# An antibody Fv against a molybdopterin synthase sulfur carrier subunit

The site on this target mixes exposed hydrophobic side chains with charged residues and loop backbone, so a binder has to cover a greasy surface while accommodating the polar groups around it. The target was the molybdopterin synthase sulfur carrier subunit from an unclassified Candidatus Eisenbacteria organism.

Target sequence: MRITVLFFAQARERAGRPSLALELPDGSRVADARAAIARRYPALEALWPHLALAVDGVLVSGDATLHTDAELALLPPVSGG

Starting Fv: VH: QVQLVQSGAEVKKPGSSVKVSCKASGGDFDDFYLHWVRQAPGQGLEWIGRIVPMVGRTNYNQKFKGRATITADKSTSTAYMELSSLRSEDTAVYYCARQDVFKTFGLAYWGQGTLVTVSS VL: QIQLTQSPSSLSASVGDRVTITCSASSSVKGMYWYQQKPGKAPKAWIYYTSNLESGVPSRFSGSGSGTDYTLTISSLQPEDFATYYCQQYHSQGATFGGGTKVEIK

This is the structural model for those sequences.
């Protein structure tokens, strides 16, 4: 299955791109996508403990299941956030 | 700090189209979702659709699919909503609103509204 | 698509009254947002993610709920609280508003 990853704010700067089309096995969870992104973008390492994740505009945990064409947003904290 | 300024009121005939603009200032235009919401006189809020300005990805309320088009221009930090095949039921105040994805996830900032009147 | 039904559609109350507004979703949602709107003004974000008050919202306001059933409560109604309140939720690729609850002076 294929999903769209959106990199916001510092995540965009460190990934060097605004978005990524990511291929995952069917039935993958948010945690699986996180692992694949972390391997591909080591510059995100310091952000991961602080990232919030959203699927289709809804905040999710790593256990949430992904669907084909899901929109996975990586949301780093902003000041005060 | 964050402001959304919309284009002025419009009077339209049935069957025509309208395009409302929403200029954002403050914050990075690419770091929020932008929504369009309308309110007919004396009625409730009705969600039209949204855009992710960073990549141009859009989603629409099924009711407006095929008639509404939402776009964004990063160079001017402006979003647009175009509604075609207007009818009297489309008379409403049209709002743009910014979703705060970093703090609340709510529609935290609203434009002043644009009255669109459709009269025969 | 998820539909939100607000109850009541309007109510009359006196200053000092406890007011409860309900919002029922047609299927389970992850959280509820609330907006206050006064005549001639754009809506204001009021409560986010079910129970969190926006900055500047008085502590007499509260939100609660889960699944399909959510509430907004005003513990002691004040003159500035007369407005229309809307619930709103995000679904997978969009949003839905409730029909609104108008709170009027008795």
């Amino acid at each position: 299955m294929r999903i769209t990853v959106l990199f916001f704010a510092q995540a965009r700067e460190r990934a060097g791109r605004p978005s990524l089309a990511l291929e995952l096995p069917d039935g993958s969870r948010v945690a699986d996508a996180r692992a694949a992104i972390a391997r591909r973008y080591p510059a995100l390492e310091a952000l991961w403990p602080h990232l919030a994740l959203a699927v289709d505009g809804v905040l999710v945990s790593g256990d949430a299941t992904l669907h084909t064409d899901a929109e996975l947003a990586l949301l780093p904290p902003v000041s005060g956030g | 700090q964050v402001q959304l300024v919309q284009s002025g009121a419009e009077v339209k005939k049935p069957g025509s189209s309208v395009k409302v603009s929403c200029k954002a200032s403050g914050g990075d235009f690419d770091d929020f979702y932008l929504h369009w919401v309308r309110q007919a006189p004396g009625q409730g809020l009705e969600w039209i659709g949204r855009i992710v300005p960073m990549v141009g990805r859009t989603n629409y309320n099924q009711k407006f699919k095929g008639r509404a088009t939402i776009t964004a221009d990063k160079s001017t930090s402006t979003a647009y909503m175009e509604l075609s095949s207007l009818r009297s039921e489309d008379t409403a105040v049209y709002y743009c609103a910014r979703q705060d994805v970093f703090k609340t996830f709510g529609l935290a900032y609203w434009g002043q509204g644009t009255l669109v009147t459709v009269s025969s | 698509q998820i539909q939100l039904t607000q109850s009541p559609s309007s109510l009359s109350a006196s200053v000092g009254d406890r007011v409860t507004i309900t919002c029922s979703a047609s299927s389970s949602v992850k959280g509820m947002y609330w907006y206050q709107q006064k005549p001639g003004k754009a809506p204001k974000a009021w409560i986010y993610y079910t129970s969190n008050l926006e900055s500047g919202v008085p502590s007499r306001f509260s939100g609660s709920g889960s699944g399909t059933d959510y509430t907004l409560t005003i513990s002691s109604l004040q003159p500035e609280d007369f407005a229309t309140y809307y619930c709103q939720q995000y679904h997978s690729q969009g949003a839905t508003f409730g029909g609104g609850t108008k709170v009027e002076i008795k």

Every structure and binding outcome described here was computed, not measured. Binder residues carry H: or L: for the heavy or light chain, and target residues have no prefix. Numbering is sequential along each chain and follows no antibody scheme. Each round was compared with the current lead, initially the starting Fv.

## Round 1: H:M54L + H:V55I

H:M54L + H:V55I made predicted binding essentially no different. In CDR-H2, H:M54 had lain against L6, F7, F8 and P18, whereas leucine touched R12 and P18. H:I55 covered L6 as valine had. The site appeared to tolerate this exchange of hydrophobic side chains, and the starting design remained the lead.

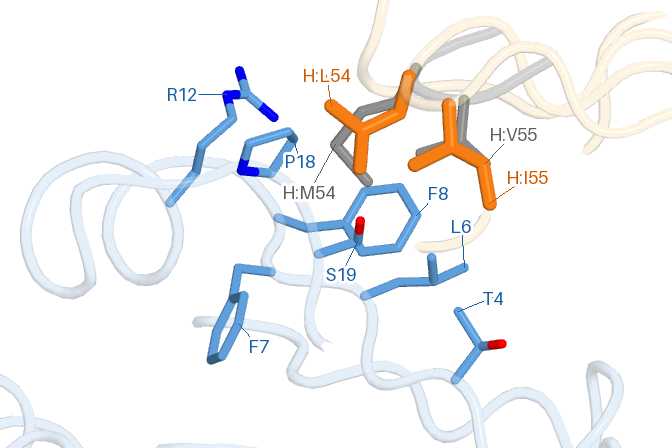
H:M54L + H:V55I near L6, F7, F8, R12 and P18, with old side chains gray, new ones orange and target residues blue. Here and below, any dashes link polar atoms that lie close in one sampled model; the description keeps to bonds found in a majority of the models.

## Round 2: H:F32G + H:V101Y

Incorporating H:F32G + H:V101Y did not appreciably alter modelled affinity. H:F32 had only grazed F8, so glycine gave up little at the interface. In CDR-H3, H:Y101 met the same F8 and L75 as the smaller valine, while neighbouring H:F102 lost F8. The pair was not kept.

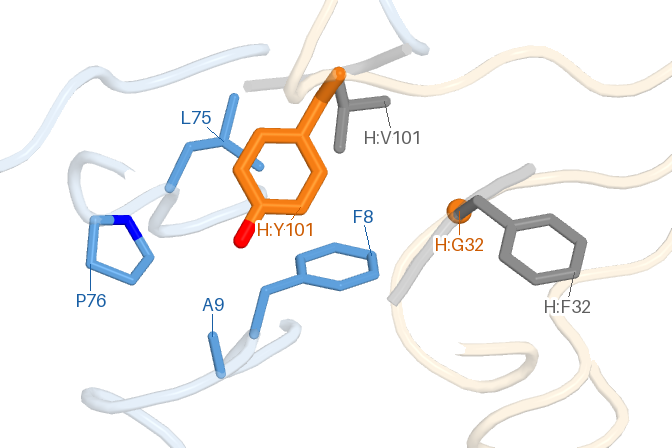
H:F32G + H:V101Y with target F8, A9, L75 and P76.

## Round 3: H:R50H

H:R50H weakened predicted binding and was dropped. The CDR-H2 arginine had formed a salt bridge with E71, while histidine found no consistent partner. The hydrogen bond from H:Y33 to E71 also disappeared. Histidine, shorter and mostly neutral, was probably unable to reach and compensate the carboxylate.

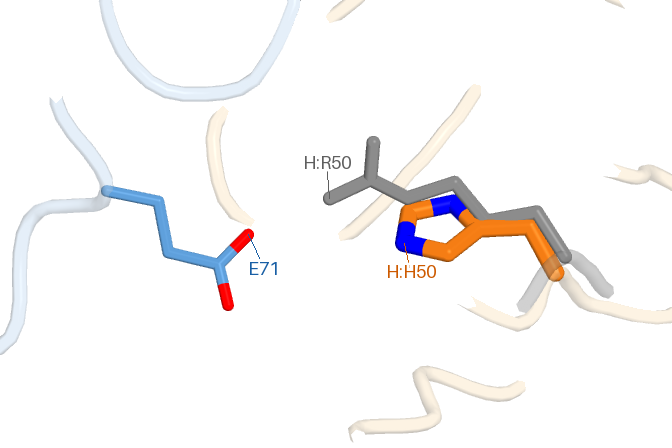
H:R50H with target E71.

## Round 4: L:Q93R

L:Q93R rendered the Fv a more potent binder in the prediction, and this variant became the current lead. The CDR-L3 glutamine had made no lasting contact. Arginine lay against D56, formed a salt bridge with it and hydrogen-bonded to the D69 backbone. Engaging these acidic loops apparently outweighed the loss of the H:Y33 hydrogen bond to E71.

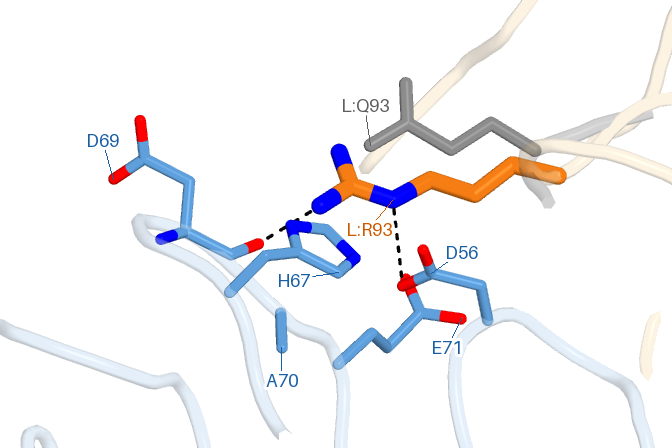
L:Q93R with target D56, H67, D69, A70 and E71.

## Round 5: L:R93L

Introducing L:R93L lowered computed affinity, so arginine stayed. Leucine touched D56 and E71 but could supply neither the salt bridge nor the hydrogen bond to D69, and L:K30 lost contact with V58. H:Y33 regained its bond to E71, which did not make up the difference. A nonpolar side chain seemed a poor match for these carboxylates.

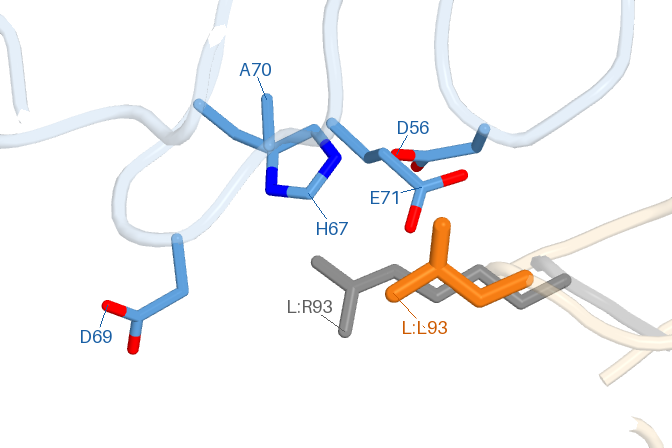
L:R93L with target D56, H67, D69, A70 and E71.

## Round 6: H:R50W

H:R50W made predicted binding far weaker and was rejected. The indole only brushed D56 and E71, and the salt bridge to E71 was gone. In the light chain, L:R93 lost its salt bridge to D56 and L:K30 left V58. The bulky ring may have disturbed neighbouring interactions as well as removing a charge.

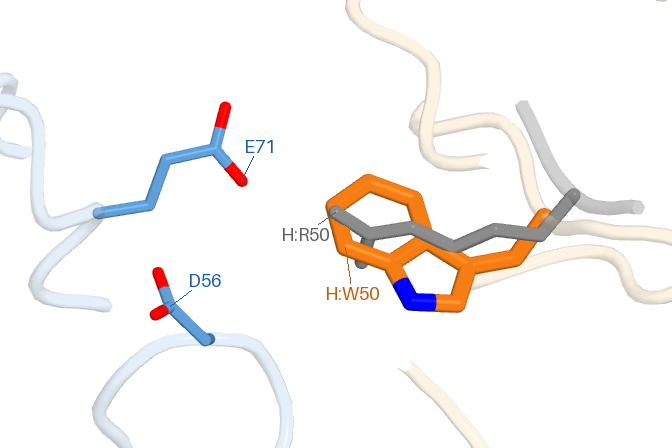
H:R50W with target D56 and E71.

## Round 7: L:Y49V + L:R93T

Incorporating L:Y49V + L:R93T reduced expected affinity, and neither edit was kept. Threonine gave up the arginine's hold on D56 and D69, while valine in CDR-L2 lost the tyrosine's marginal contact with L59. Rounds 4 and 5 suggested L:R93T as the likelier cause, although the edits were not tested separately.

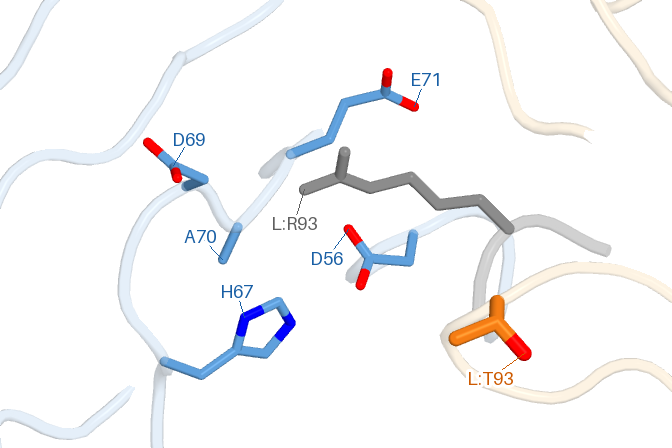
L:R93T with target D56, H67, D69, A70 and E71.

## Round 8: L:Y90W

L:Y90W had no clear effect on predicted binding. This CDR-L3 tyrosine had sat at the fringe of G57 and V58, and tryptophan merely skimmed V58. L:S92 gained a hydrogen bond to D56 while L:K30 lost V58, changes that may have offset each other. The current lead stood.

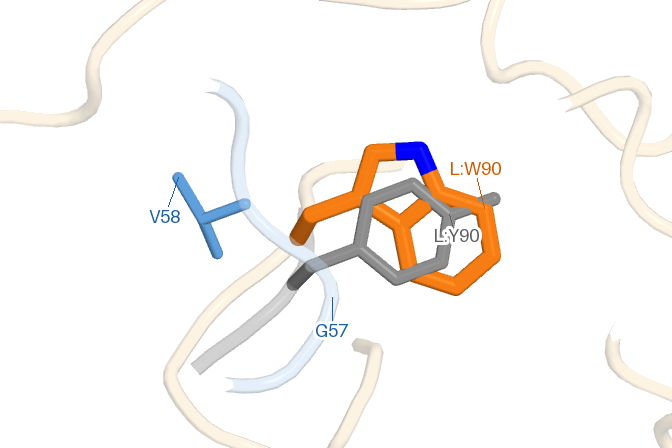
L:Y90W with target G57 and V58.

## Round 9: L:Y90F

L:Y90F rendered the modelled binder more potent than the current lead and was carried forward with L:Q93R. Phenylalanine approached G57 and V58 as loosely as tyrosine had, so its own contacts did not explain the gain. H:F105, however, now reached V58. Removing the hydroxyl may have let the nearby hydrophobic groups settle together.

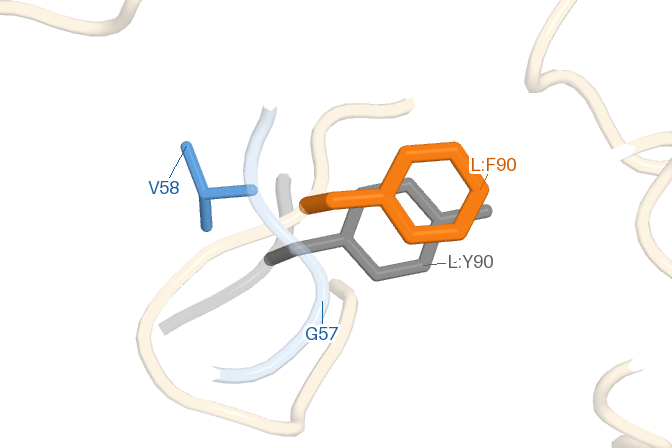
L:Y90F with target G57 and V58.

## Round 10: H:D31E + H:Y33A

Introducing H:D31E + H:Y33A sharply lowered predicted affinity, and the pair was discarded. In CDR-H1, H:D31 had paired with R12 and hydrogen-bonded to the A9 backbone, while H:Y33 rested against F8. The variant could not be placed reliably on the target, leaving its contacts and each edit's share of the loss unknown.

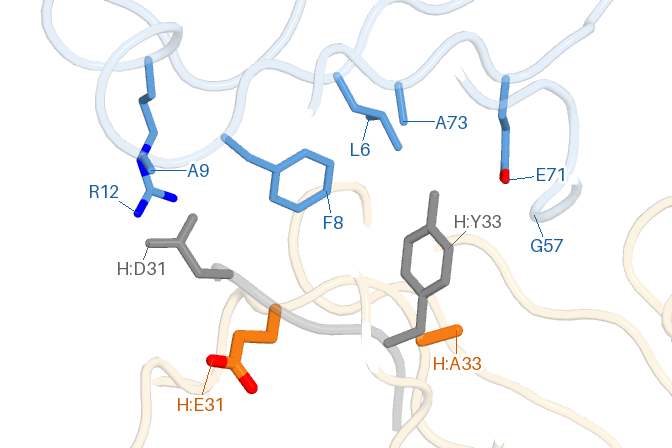
H:D31E + H:Y33A with target residues including F8, A9, R12 and E71.

## Round 11: H:D31W

H:D31W made computed binding much weaker and was not kept. Tryptophan contacted A9 and V78 but forfeited the salt bridge to R12 and the hydrogen bond to the A9 backbone. A new salt bridge from H:D30 to R12 did not rescue it, suggesting that the placement of the H:D31 carboxylate mattered beyond its charge.

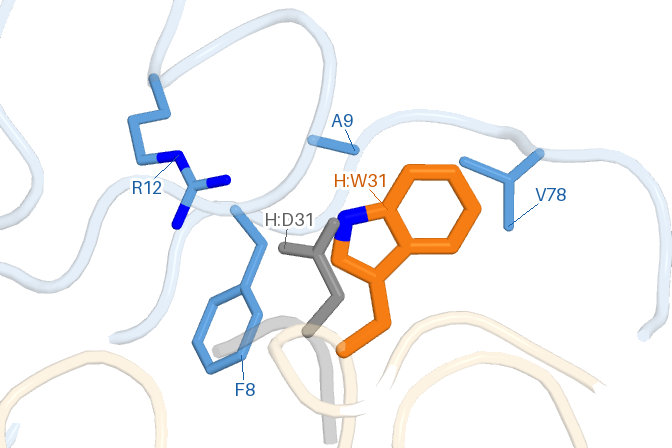
H:D31W with target F8, A9, R12 and V78.

## Round 12: L:R93N

Incorporating L:R93N left predicted affinity about the same, and the lead retained arginine. Asparagine lost the D56 salt bridge and the bond to D69 but preserved a backbone-to-backbone hydrogen bond with D56. It also touched E71 and hydrogen-bonded to the G57 backbone. Well-placed neutral hydrogen bonding could apparently stand in for charge here.

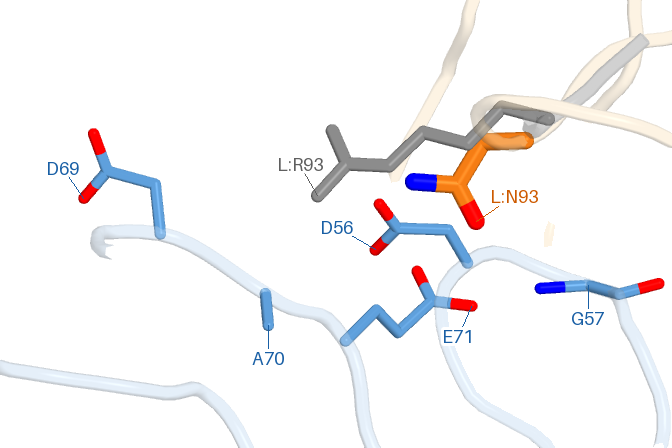
L:R93N with target D56, G57, D69, A70 and E71.

## Round 13: H:Y33Q

H:Y33Q greatly weakened modelled binding and was dropped. Glutamine scarcely reached F8, where the tyrosine ring had rested. H:F102 also lost F8 and H:F105 lost V58, although H:D31 gained contact with F8. The current lead already lacked the tyrosine's hydrogen bond to E71, so the ring was probably what counted.

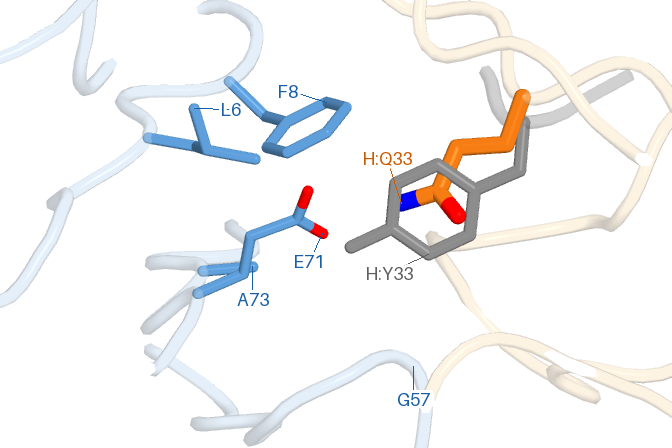
H:Y33Q with target L6, F8, G57, E71 and A73.

## Round 14: H:R50Y + H:R57H

H:R50Y + H:R57H rendered the Fv a far less potent binder in the prediction, and both arginines stayed. Each had formed a salt bridge with E71. H:Y50 hardly engaged the target, and H:H57 hydrogen-bonded to E71 but lost the bond to T4. Light-chain contacts with V58 and L59 also fell away. The result fit a preference for positive charge beside E71, though the cost of H:R57H alone was unknown.

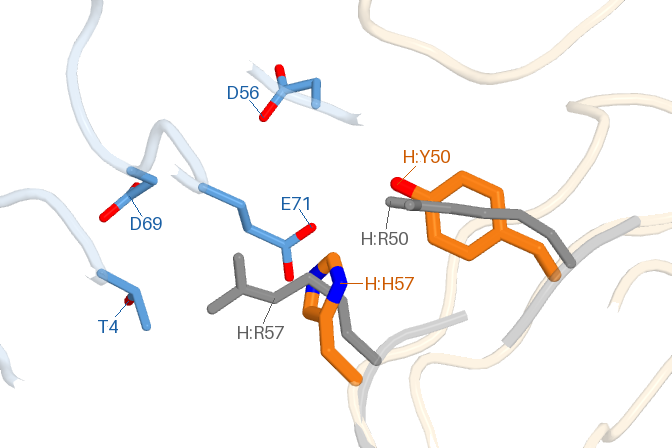
H:R50Y + H:R57H with target T4, D56, D69 and E71.

## Round 15: H:F105L

Introducing H:F105L kept expected affinity roughly level, and the lead was unchanged. The CDR-H3 phenylalanine had spanned A54, G57, V58, L59 and L75, whereas leucine held only L59 and L75. Covering those leucines may have been sufficient, or new H:M54 contacts with F7 and R12 may have compensated.

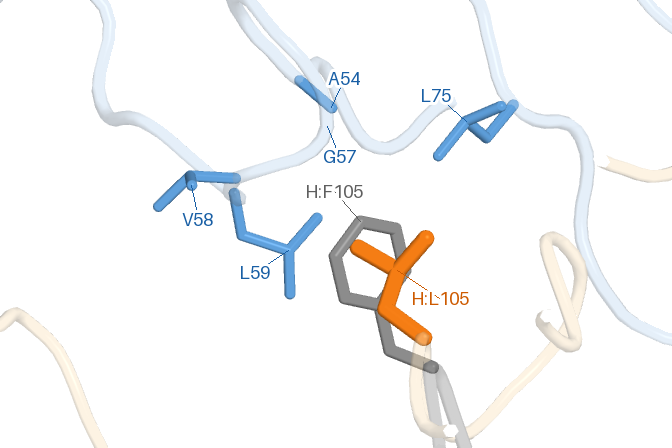
H:F105L with target A54, G57, V58, L59 and L75.

## Round 16: H:D30R + H:Q99R

H:D30R + H:Q99R made predicted binding stronger, and both edits joined the current lead. In CDR-H3, H:R99 turned a glancing contact with G57 into a hydrogen bond to its backbone. In CDR-H1, H:R30 lay against R12 despite their like charges, where aspartate had only grazed F8 and R12.

H:V52 also gained L6 and H:M54 gained F7 and R12, while H:F102 lost F8 and H:F105 lost V58. The new hydrogen bond was a plausible contributor, but neither edit could be credited alone.

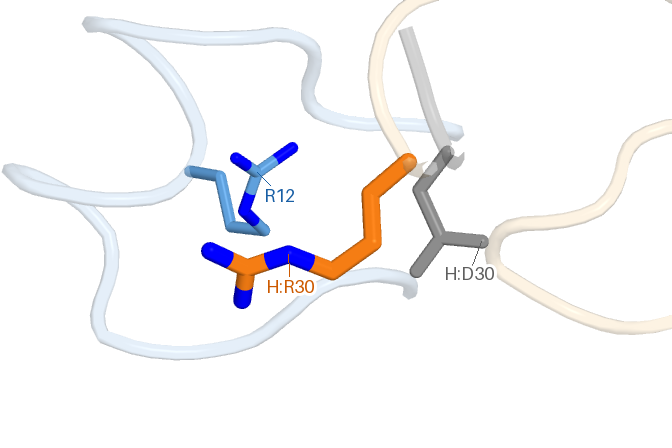
H:D30R with target R12.

## Round 17: H:V101N

Incorporating H:V101N did not noticeably change computed affinity, and valine stayed. Asparagine kept L75 but lost F8, while H:V52 switched from L6 to F8 and H:F102 reached P77. Together with round 2, this suggested a permissive position whose role other residues could share.

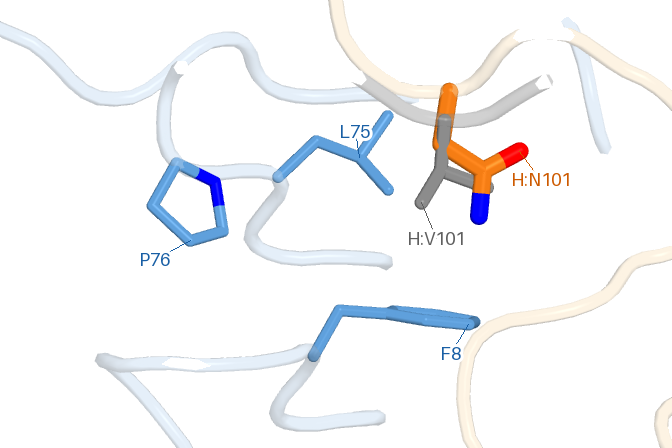
H:V101N with target F8, L75 and P76.

## Round 18: L:S92Y + L:R93W

L:S92Y + L:R93W severely weakened predicted binding and was rejected. L:Y92 made fuller contact with D56 than serine had. L:W93 kept only the main-chain hydrogen bond to D56, losing the salt bridge, the bond to D69 and the contact with E71. Adjacent large aromatics probably suited this acidic surface poorly, although their separate effects were unresolved.

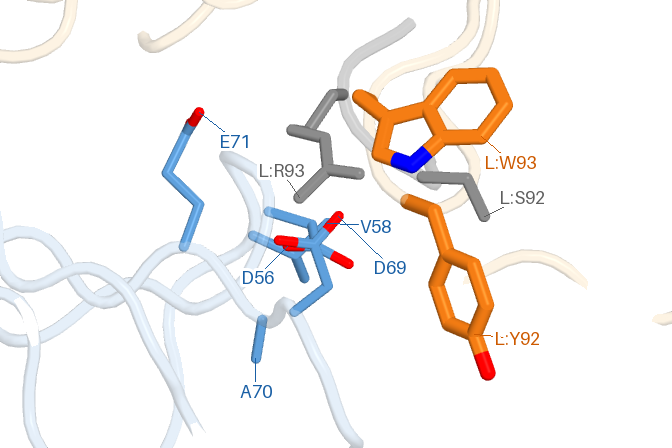
L:S92Y + L:R93W with target D56, V58, D69, A70 and E71.

## The final design and what the target wants

The best design was the lead from round 16, carrying H:D30R + H:Q99R + L:Y90F + L:Q93R. It was predicted to bind far better than the starting Fv, with a confidently modelled interface.

Final Fv: VH: QVQLVQSGAEVKKPGSSVKVSCKASGGDFRDFYLHWVRQAPGQGLEWIGRIVPMVGRTNYNQKFKGRATITADKSTSTAYMELSSLRSEDTAVYYCARRDVFKTFGLAYWGQGTLVTVSS VL: QIQLTQSPSSLSASVGDRVTITCSASSSVKGMYWYQQKPGKAPKAWIYYTSNLESGVPSRFSGSGSGTDYTLTISSLQPEDFATYYCQQFHSRGATFGGGTKVEIK

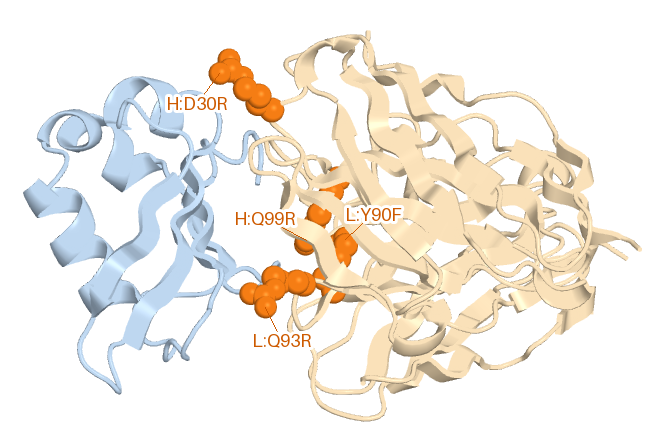
The final complex, with the target pale blue, the binder pale orange and side chains that differ from the start shown as orange spheres.

The predictions favored an aromatic ring against F8 and well-matched polar partners for the charged residues nearby. The clearest preferences were tyrosine at H:33 for F8, aspartate at H:31 for R12 and the A9 backbone, and arginine at H:50 for E71. H:R57 also paired with E71 but was never changed alone. At L:93, they favored a side chain able to hydrogen-bond to the loops around D56, with arginine and asparagine performing similarly. Phenylalanine was the best of the aromatics tried at L:90, and arginines at H:30 and H:99 were supported only as a pair.

The other hydrophobic contacts appeared more forgiving. H:54 and H:55 accepted a joint conservative swap, H:105 accepted leucine, and H:101 tolerated varied side chains against L75. The predictions argued against replacing the H:Y33 ring with a non-aromatic side chain, removing the charge of H:D31 or H:R50, and putting nonpolar or bulky aromatic groups where arginines met D56 and E71.